The target is a DUF1801 domain-containing protein.

Target sequence: MPYPKRDNPDDYFDRLEPHQRPHLDQLRAISNEYVDRVSEELRWNQPAYIADGTQWMLQAFKNHCSLRFTPAFFESWQQTVANAGYEHGAGFLKIRYDQEVPADLCRQLIDAKLSDAKLSE

Starting minibinder sequence: PSEYIRIIQSAIRAVQQSEKPDYQKTFASMRKAAEAAAGNPKAQALVKETLIDAMSVHEDGSPDDPEDLKHLMLDFLEELLADLEALQ

Computed backbone of the complex, before any changes:
């Protein structure tokens, strides 16, 4: 069964499980530092930050959350994320709920992503 | 509805009805939908792009819980279906 369809980003965050809420609220707060350049929307029933297309997404799962980009962008960041002590996939930073949100690293990733997007404006 | 839409609708039902979906069958269905969408380049691109994303999530092992994976796969398919329907 799919997750219940969320109406909007506020609805997504309102329905977070208690163990997920501190991390996702913090990631949302970081993401909202950039609202002059992106809009917060839903894609695939999840928060997405949109300029000319999706720039990053937040994903809340049972055992971890993710800050997701594309593999093409994230490839050059994989080693940095690993060196900081976090797991990752091809295009995302993985944060277990027993780890702190690496706020400075998250901002570095978003800053870098938006700097790449500046050339398409 | 178009054949590629019916294929995606069927894939959604198959995943919904299974406690442990066989995602290789899901990906095969999406490849058939992409073939069926060859006459509509925008629809074909949407199916192909969604398939790549869905396979990447499955291969990454994120999410690591089967119920989260099932929910996410359904979210991919449902948004794809809505986008395909909007193209008609």
């Amino acid at each position: 069964m799919p997750y219940p369809k969320r109406d909007n980003p506020d609805d997504y965050f309102d329905r977070l499980e208690p163990h997920q809420r501190p991390h996702l609220d913090q990631l949302r707060a970081i993401s909202n530092e950039y609202v002059d350049r992106v809009s917060e929307e839903l894609r695939w029933n999840q928060p997405a930050y949109i300029a000319d297309g999706t720039q990053w997404m937040l994903q809340a799962f049972k055992n971890h959350c993710s800050l997701r980009f594309t593999p093409a962008f994230f490839e050059s960041w994989q080693q940095t994320v690993a060196n900081a002590g976090y797991e990752h996939g091809a295009g995302f930073l993985k944060i277990r709920y027993d780890q702190e949100v690496p706020a400075d690293l998250c901002r570095q990733l978003i800053d870098a992503k938006l700097s790449d997007a500046k050339l398409s404006e | 509805p178009s054949e590629y839409i019916r294929i995606i609708q069927s894939a959604i039902r198959a995943v919904q009805q299974s406690e442990k979906p066989d995602y290789q069958k899901t990906f095969a269905s999406m490849r058939k939908a992409a073939e069926a969408a060859a006459g509509n380049p925008k629809a074909q691109a949407l199916v192909k792009e969604t398939l790549i994303d869905a396979m990447s999530v499955h291969e990454d092992g994120s999410p690591d819980d089967p119920e989260d994976l099932k929910h996410l796969m359904l979210d991919f398919l449902e948004e794809l279906l809505a986008d395909l329907e909007a193209l008609q």

Every structure described here, and every gain, loss or lack of change in binding, is computed rather than measured.

Problem: With the starting design as the baseline, what does the substitution S62F do in the binder loop between helices 3 and 4?

Solution: It is predicted to impair binding severely. The serine hydrogen-bonds to target H64 and rests against target F92, whereas the phenylalanine design cannot be placed reliably on the target. A large ring may not fit here, although there are no new contacts to confirm this.

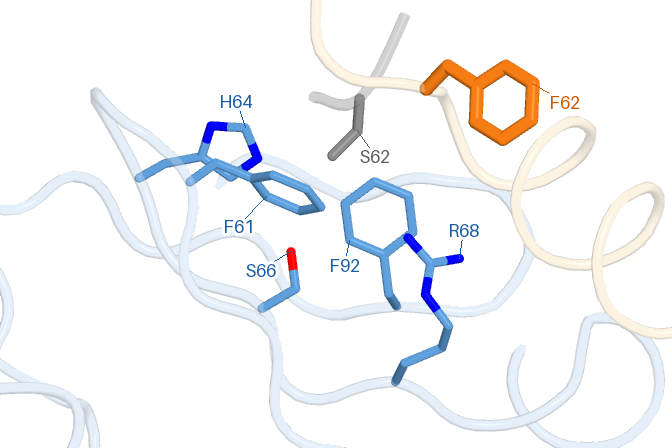
S62F is shown with the old side chain in gray, the new one in orange, and target residues including H64 and F92 in blue. Each close-up shows one of several predicted models, with close polar atoms joined by dashes; the description keeps to bonds found in a majority of the models.

Problem: How does E79R, in binder helix 4, compare with the baseline?

Solution: Binding is predicted to be greatly impaired. The glutamate lies against target R43 and W44 and hydrogen-bonds to the W44 backbone. Arginine gives up these contacts and brings a positive charge close to R43, which probably repels it.

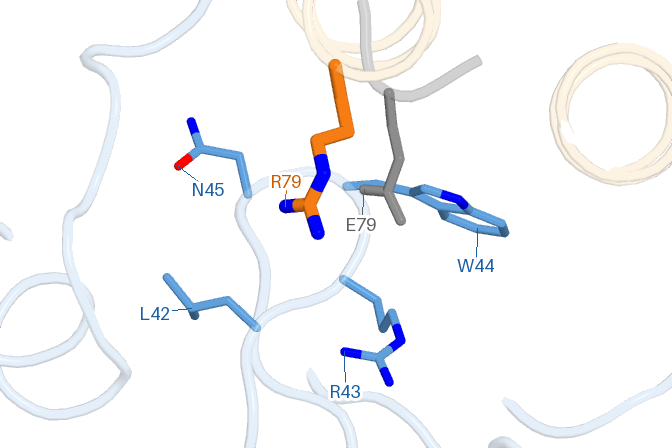
E79R is shown with target R43, W44 and N45.

Problem: What follows from D68E in binder helix 4?

Solution: This substitution is predicted to impair binding. Like aspartate, glutamate touches target F61 and K62 and bonds to the K62 backbone, but it loses the hydrogen bond to target Y3. Since the charge is unchanged, the extra methylene may simply misplace the carboxylate.

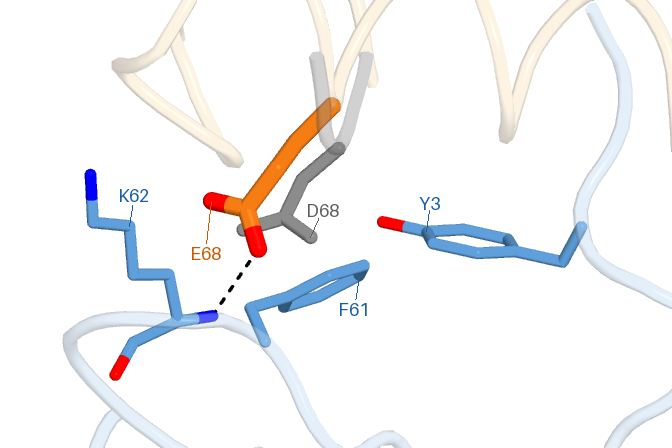
D68E is shown with target Y3, F61 and K62.

Problem: What does D68S do at the same position?

Solution: It too is predicted to impair binding. Serine only grazes target Y3, F61 and K62, and seems too short to make the aspartate's hydrogen bonds. The nearby salt bridge between binder D65 and target K62 also disappears.

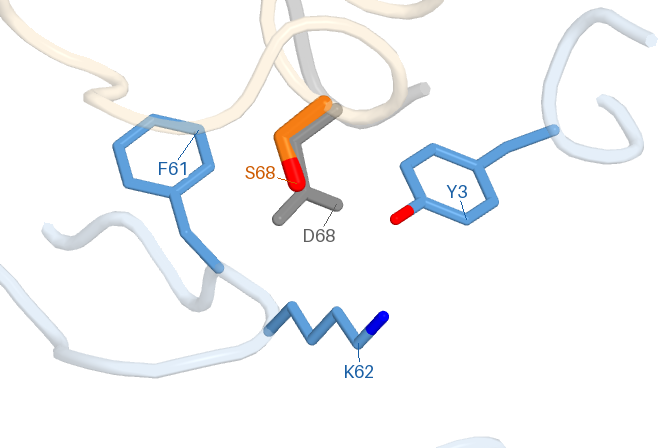
D68S is shown with target Y3, F61 and K62.

Problem: How does a design with H71Q, further along binder helix 4, fare?

Solution: Predicted binding is about the same, and the baseline stays. Histidine touches target M1, P2 and Y3 and hydrogen-bonds to the M1 backbone. Glutamine still touches P2 and Y3 and bonds to the Y3 backbone instead. The exchange appears roughly even, although binder L74 loses contact with target M1 and P2.

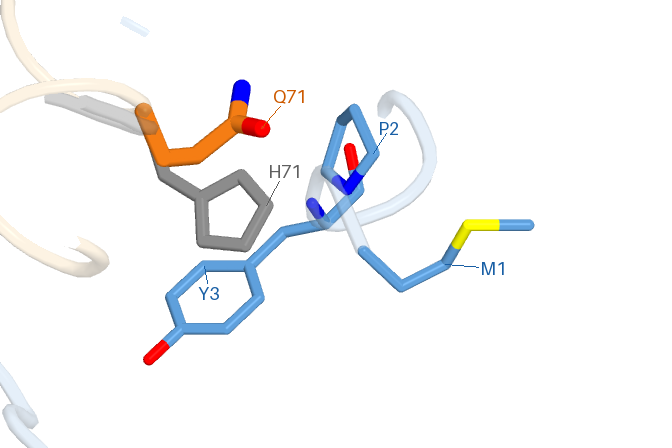
H71Q is shown with target M1, P2 and Y3.

Problem: What is the effect of D53Y+F76I, in binder helices 3 and 4 respectively?

Solution: The pair is predicted to improve binding and becomes the baseline. Binder D53 touches only target W44, whereas tyrosine keeps that contact, reaches target R68 and hydrogen-bonds to target Q59. At binder position 76, isoleucine sits against W44 as phenylalanine does. The tyrosine's longer reach is a plausible explanation, but neither substitution is tested alone, so neither can take the credit.

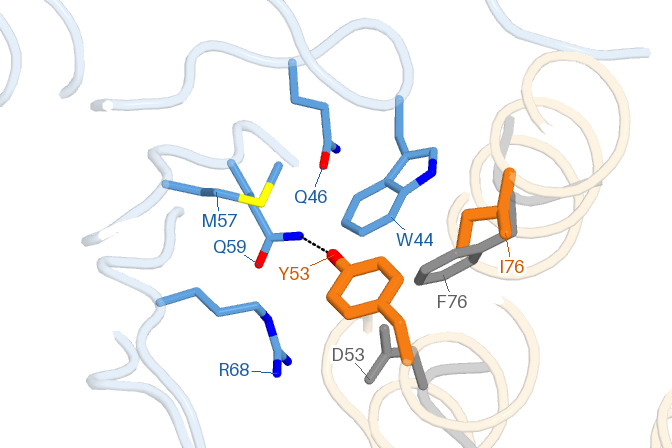
D53Y+F76I is shown with target W44, Q59 and R68.

Problem: On this baseline, what does D68H do in binder helix 4?

Solution: It is predicted to improve binding greatly and is carried forward. Histidine keeps the hydrogen bond to target Y3 and also lies against that residue, while giving up contacts with target F61 and K62. Glutamate and serine both lack this bond, which suggests that engaging Y3 matters more than carrying a negative charge.

The whole binder also shifts. Its S56 and V57 now meet target R68 and its E59 meets target G89, while its S62 leaves target R68 and F92. Some of the gain may come from this repositioning.

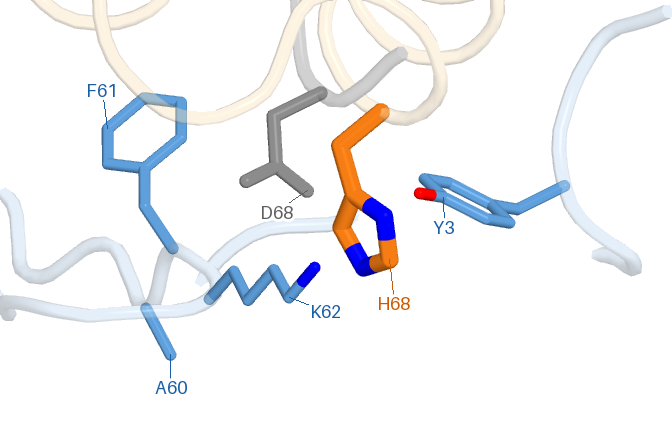
D68H is shown with target Y3, F61 and K62.

Problem: What happens with D60F at the end of binder helix 3?

Solution: The model predicts severely impaired binding. Besides touching target F61 and F92, the aspartate hydrogen-bonds to target H64 and S66 and forms a salt bridge with target R68. Phenylalanine touches a broad patch, including target F61, H64, F92 and K94, and bonds to H64 through its backbone. That added surface apparently cannot replace the polar interactions of the carboxylate.

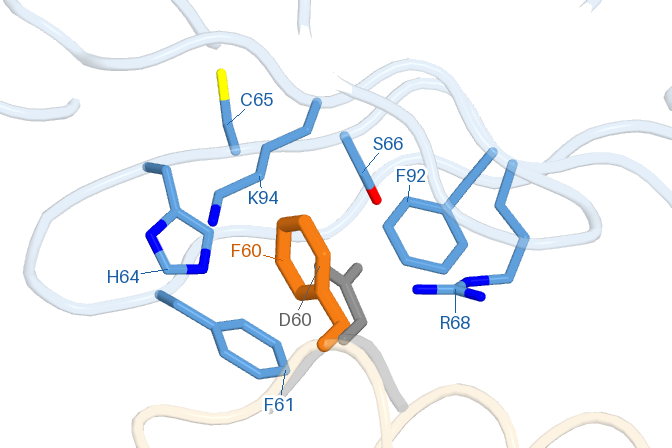
D60F is shown with target F61, H64, S66, R68 and F92.

Problem: How does D60I compare with the baseline?

Solution: Isoleucine is predicted to impair binding. It contacts target F61, H64 and F92 and makes a backbone hydrogen bond to H64. Its hydrocarbon side chain cannot bond to target S66 or pair with the charge of target R68, which is the likely cost.

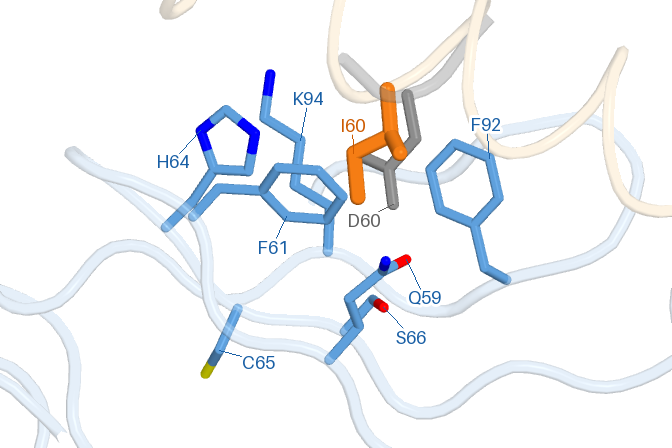
D60I is shown with target F61, H64, S66 and F92.

Problem: What does D60Y do at this position?

Solution: It is predicted to impair binding sharply. No dependable arrangement of the complex emerges, so the tyrosine's contacts are unknown. A neutral hydroxyl on a bulky ring is presumably a poor stand-in for the compact, charged aspartate.

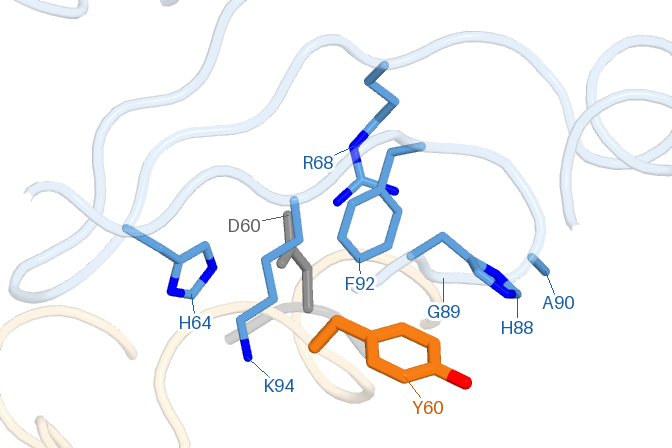
D60Y is shown with target H64, R68, G89 and F92.

Problem: What is the effect of S56L in binder helix 3?

Solution: Predicted binding is essentially unchanged, so serine stays. Serine hydrogen-bonds to target R68 through both its side chain and its backbone. Leucine instead nestles against target R68, P71, A90, G91 and F92, and this packing seems to offset the lost bonds.

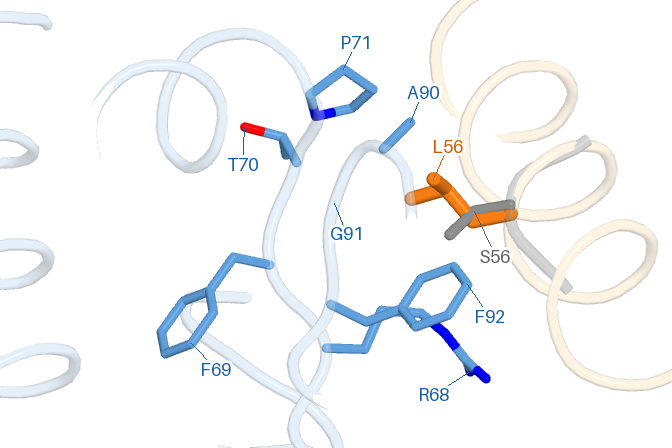
S56L is shown with target R68, P71, A90, G91 and F92.

Problem: How does S56Y fare at the same site?

Solution: This design is predicted to impair binding. Tyrosine also loses the hydrogen bonds to target R68, but touches only target P71, and binder E59 loses contact with target G89. Unlike leucine, the rigid ring appears to recover too little packing in return.

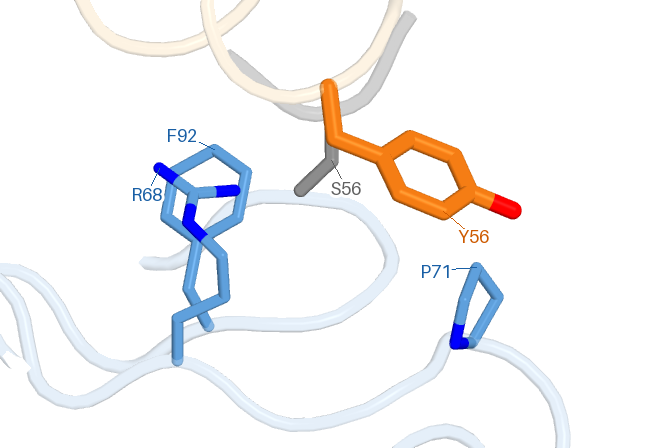
S56Y is shown with target R68, P71 and F92.

Problem: What follows from E49D, earlier in binder helix 3?

Solution: The predicted effect on binding is neutral, and the baseline stands. Glutamate forms a salt bridge with target R43, while the shorter aspartate makes no lasting contact with the target. This particular bridge therefore seems to contribute little.

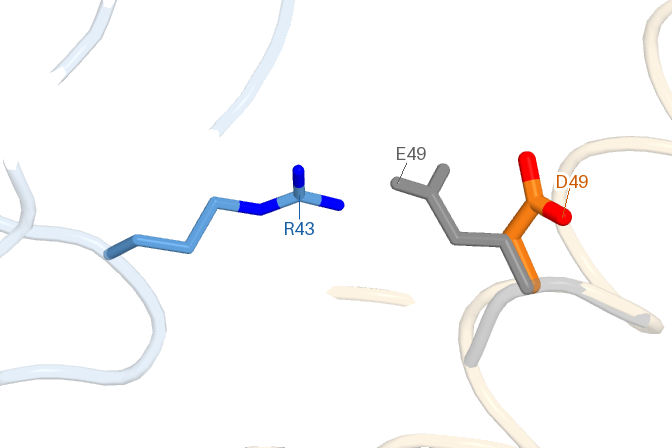
E49D is shown with target R43.

Problem: What does S62D do in the binder loop between helices 3 and 4?

Solution: It is predicted to improve binding and joins the baseline. In the shifted binder, serine has no persistent partner on the target. Aspartate hydrogen-bonds to target H64 and to the backbone of target K62 and N63, and also rests against N63. Nearby, binder D60 gains contacts with H64, and binder D64 trades some contacts with N63 for a salt bridge to K62. A small hydrogen-bond acceptor probably suits this target loop in a way that phenylalanine cannot.

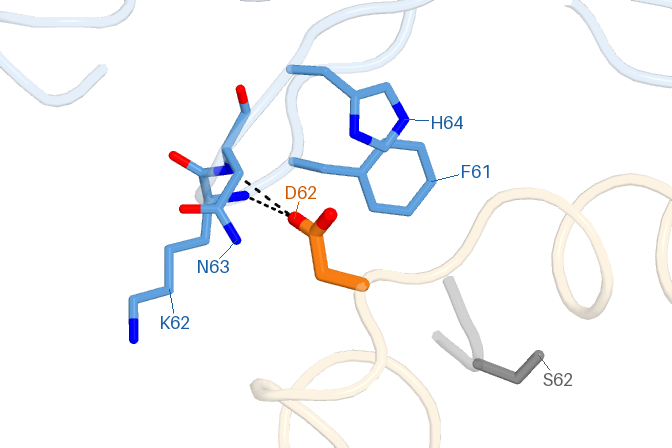
S62D is shown with target K62, N63 and H64, with the old binder laid onto the new pose.

Problem: How does E67Y, in binder helix 4, compare with this baseline?

Solution: Binding is predicted to stay much the same, and the substitution is not kept. Glutamate only brushes target Y3, whereas tyrosine lies against target P2 and Y3. The contacts do not explain why this brings no gain.

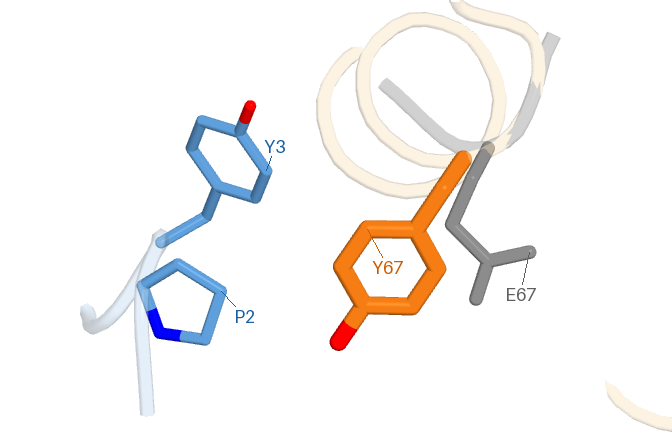
E67Y is shown with target P2 and Y3.

Problem: What is the effect of D60Y+E67D, in binder helices 3 and 4?

Solution: Together they are predicted to impair binding severely. Binder Y60 touches only target G89 and F92, losing the aspartate's bonds to target H64, S66 and R68. Binder D67, like the glutamate it replaces, hardly reaches target Y3. D60Y is the likelier cause, given its effect alone on an earlier baseline, although E67D is not tested separately.

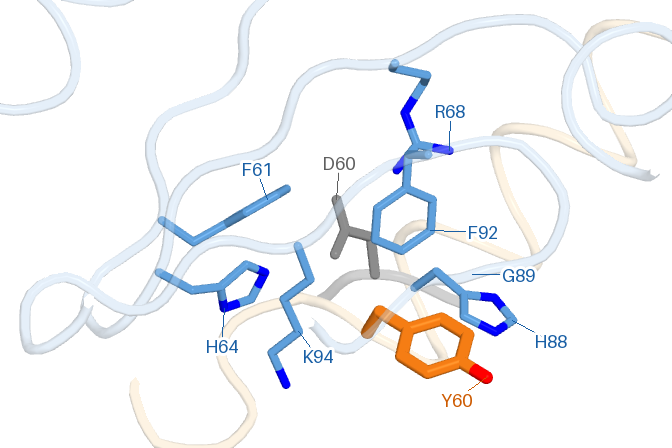
D60Y is shown with target H64, R68, G89 and F92.

The best design overall carries D53Y+S62D+D68H+F76I and is predicted to bind far better than the starting design.

Final minibinder sequence: PSEYIRIIQSAIRAVQQSEKPDYQKTFASMRKAAEAAAGNPKAQALVKETLIYAMSVHEDGDPDDPEHLKHLMLDILEELLADLEALQ

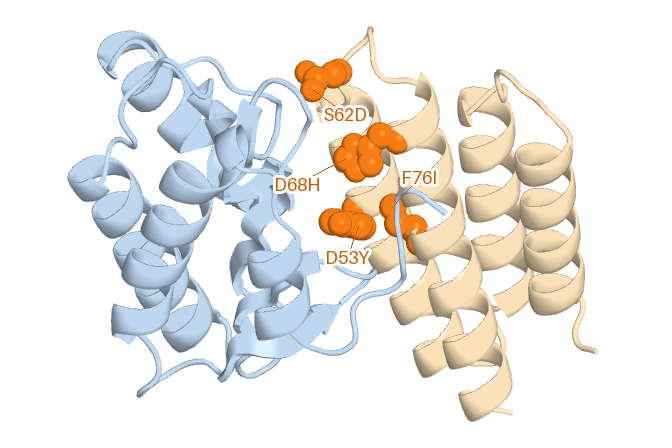
The whole final complex is shown with the target in pale blue, the binder in pale orange, and the side chains that differ from the start as orange spheres.

Against this target, the predictions favor small acidic side chains at binder positions 60 and 62. D60 engages target H64, S66 and R68, while D62 bonds to the target's K62 to H64 stretch. They also favor histidine at binder position 68, which in the final complex lies against target Y3 and F61, though without its earlier hydrogen bond. Around target W44, they favor tyrosine at binder position 53 together with isoleucine at 76, and a glutamate at 79 that bonds to the W44 backbone.

Binder positions 49, 67 and 71 tolerate the single substitutions tried, and position 56 accepts serine or leucine. The predictions argue against hydrophobic or aromatic replacements for binder D60, phenylalanine at 62, tyrosine at 56, glutamate or serine at 68, and a positive charge at 79 beside target R43.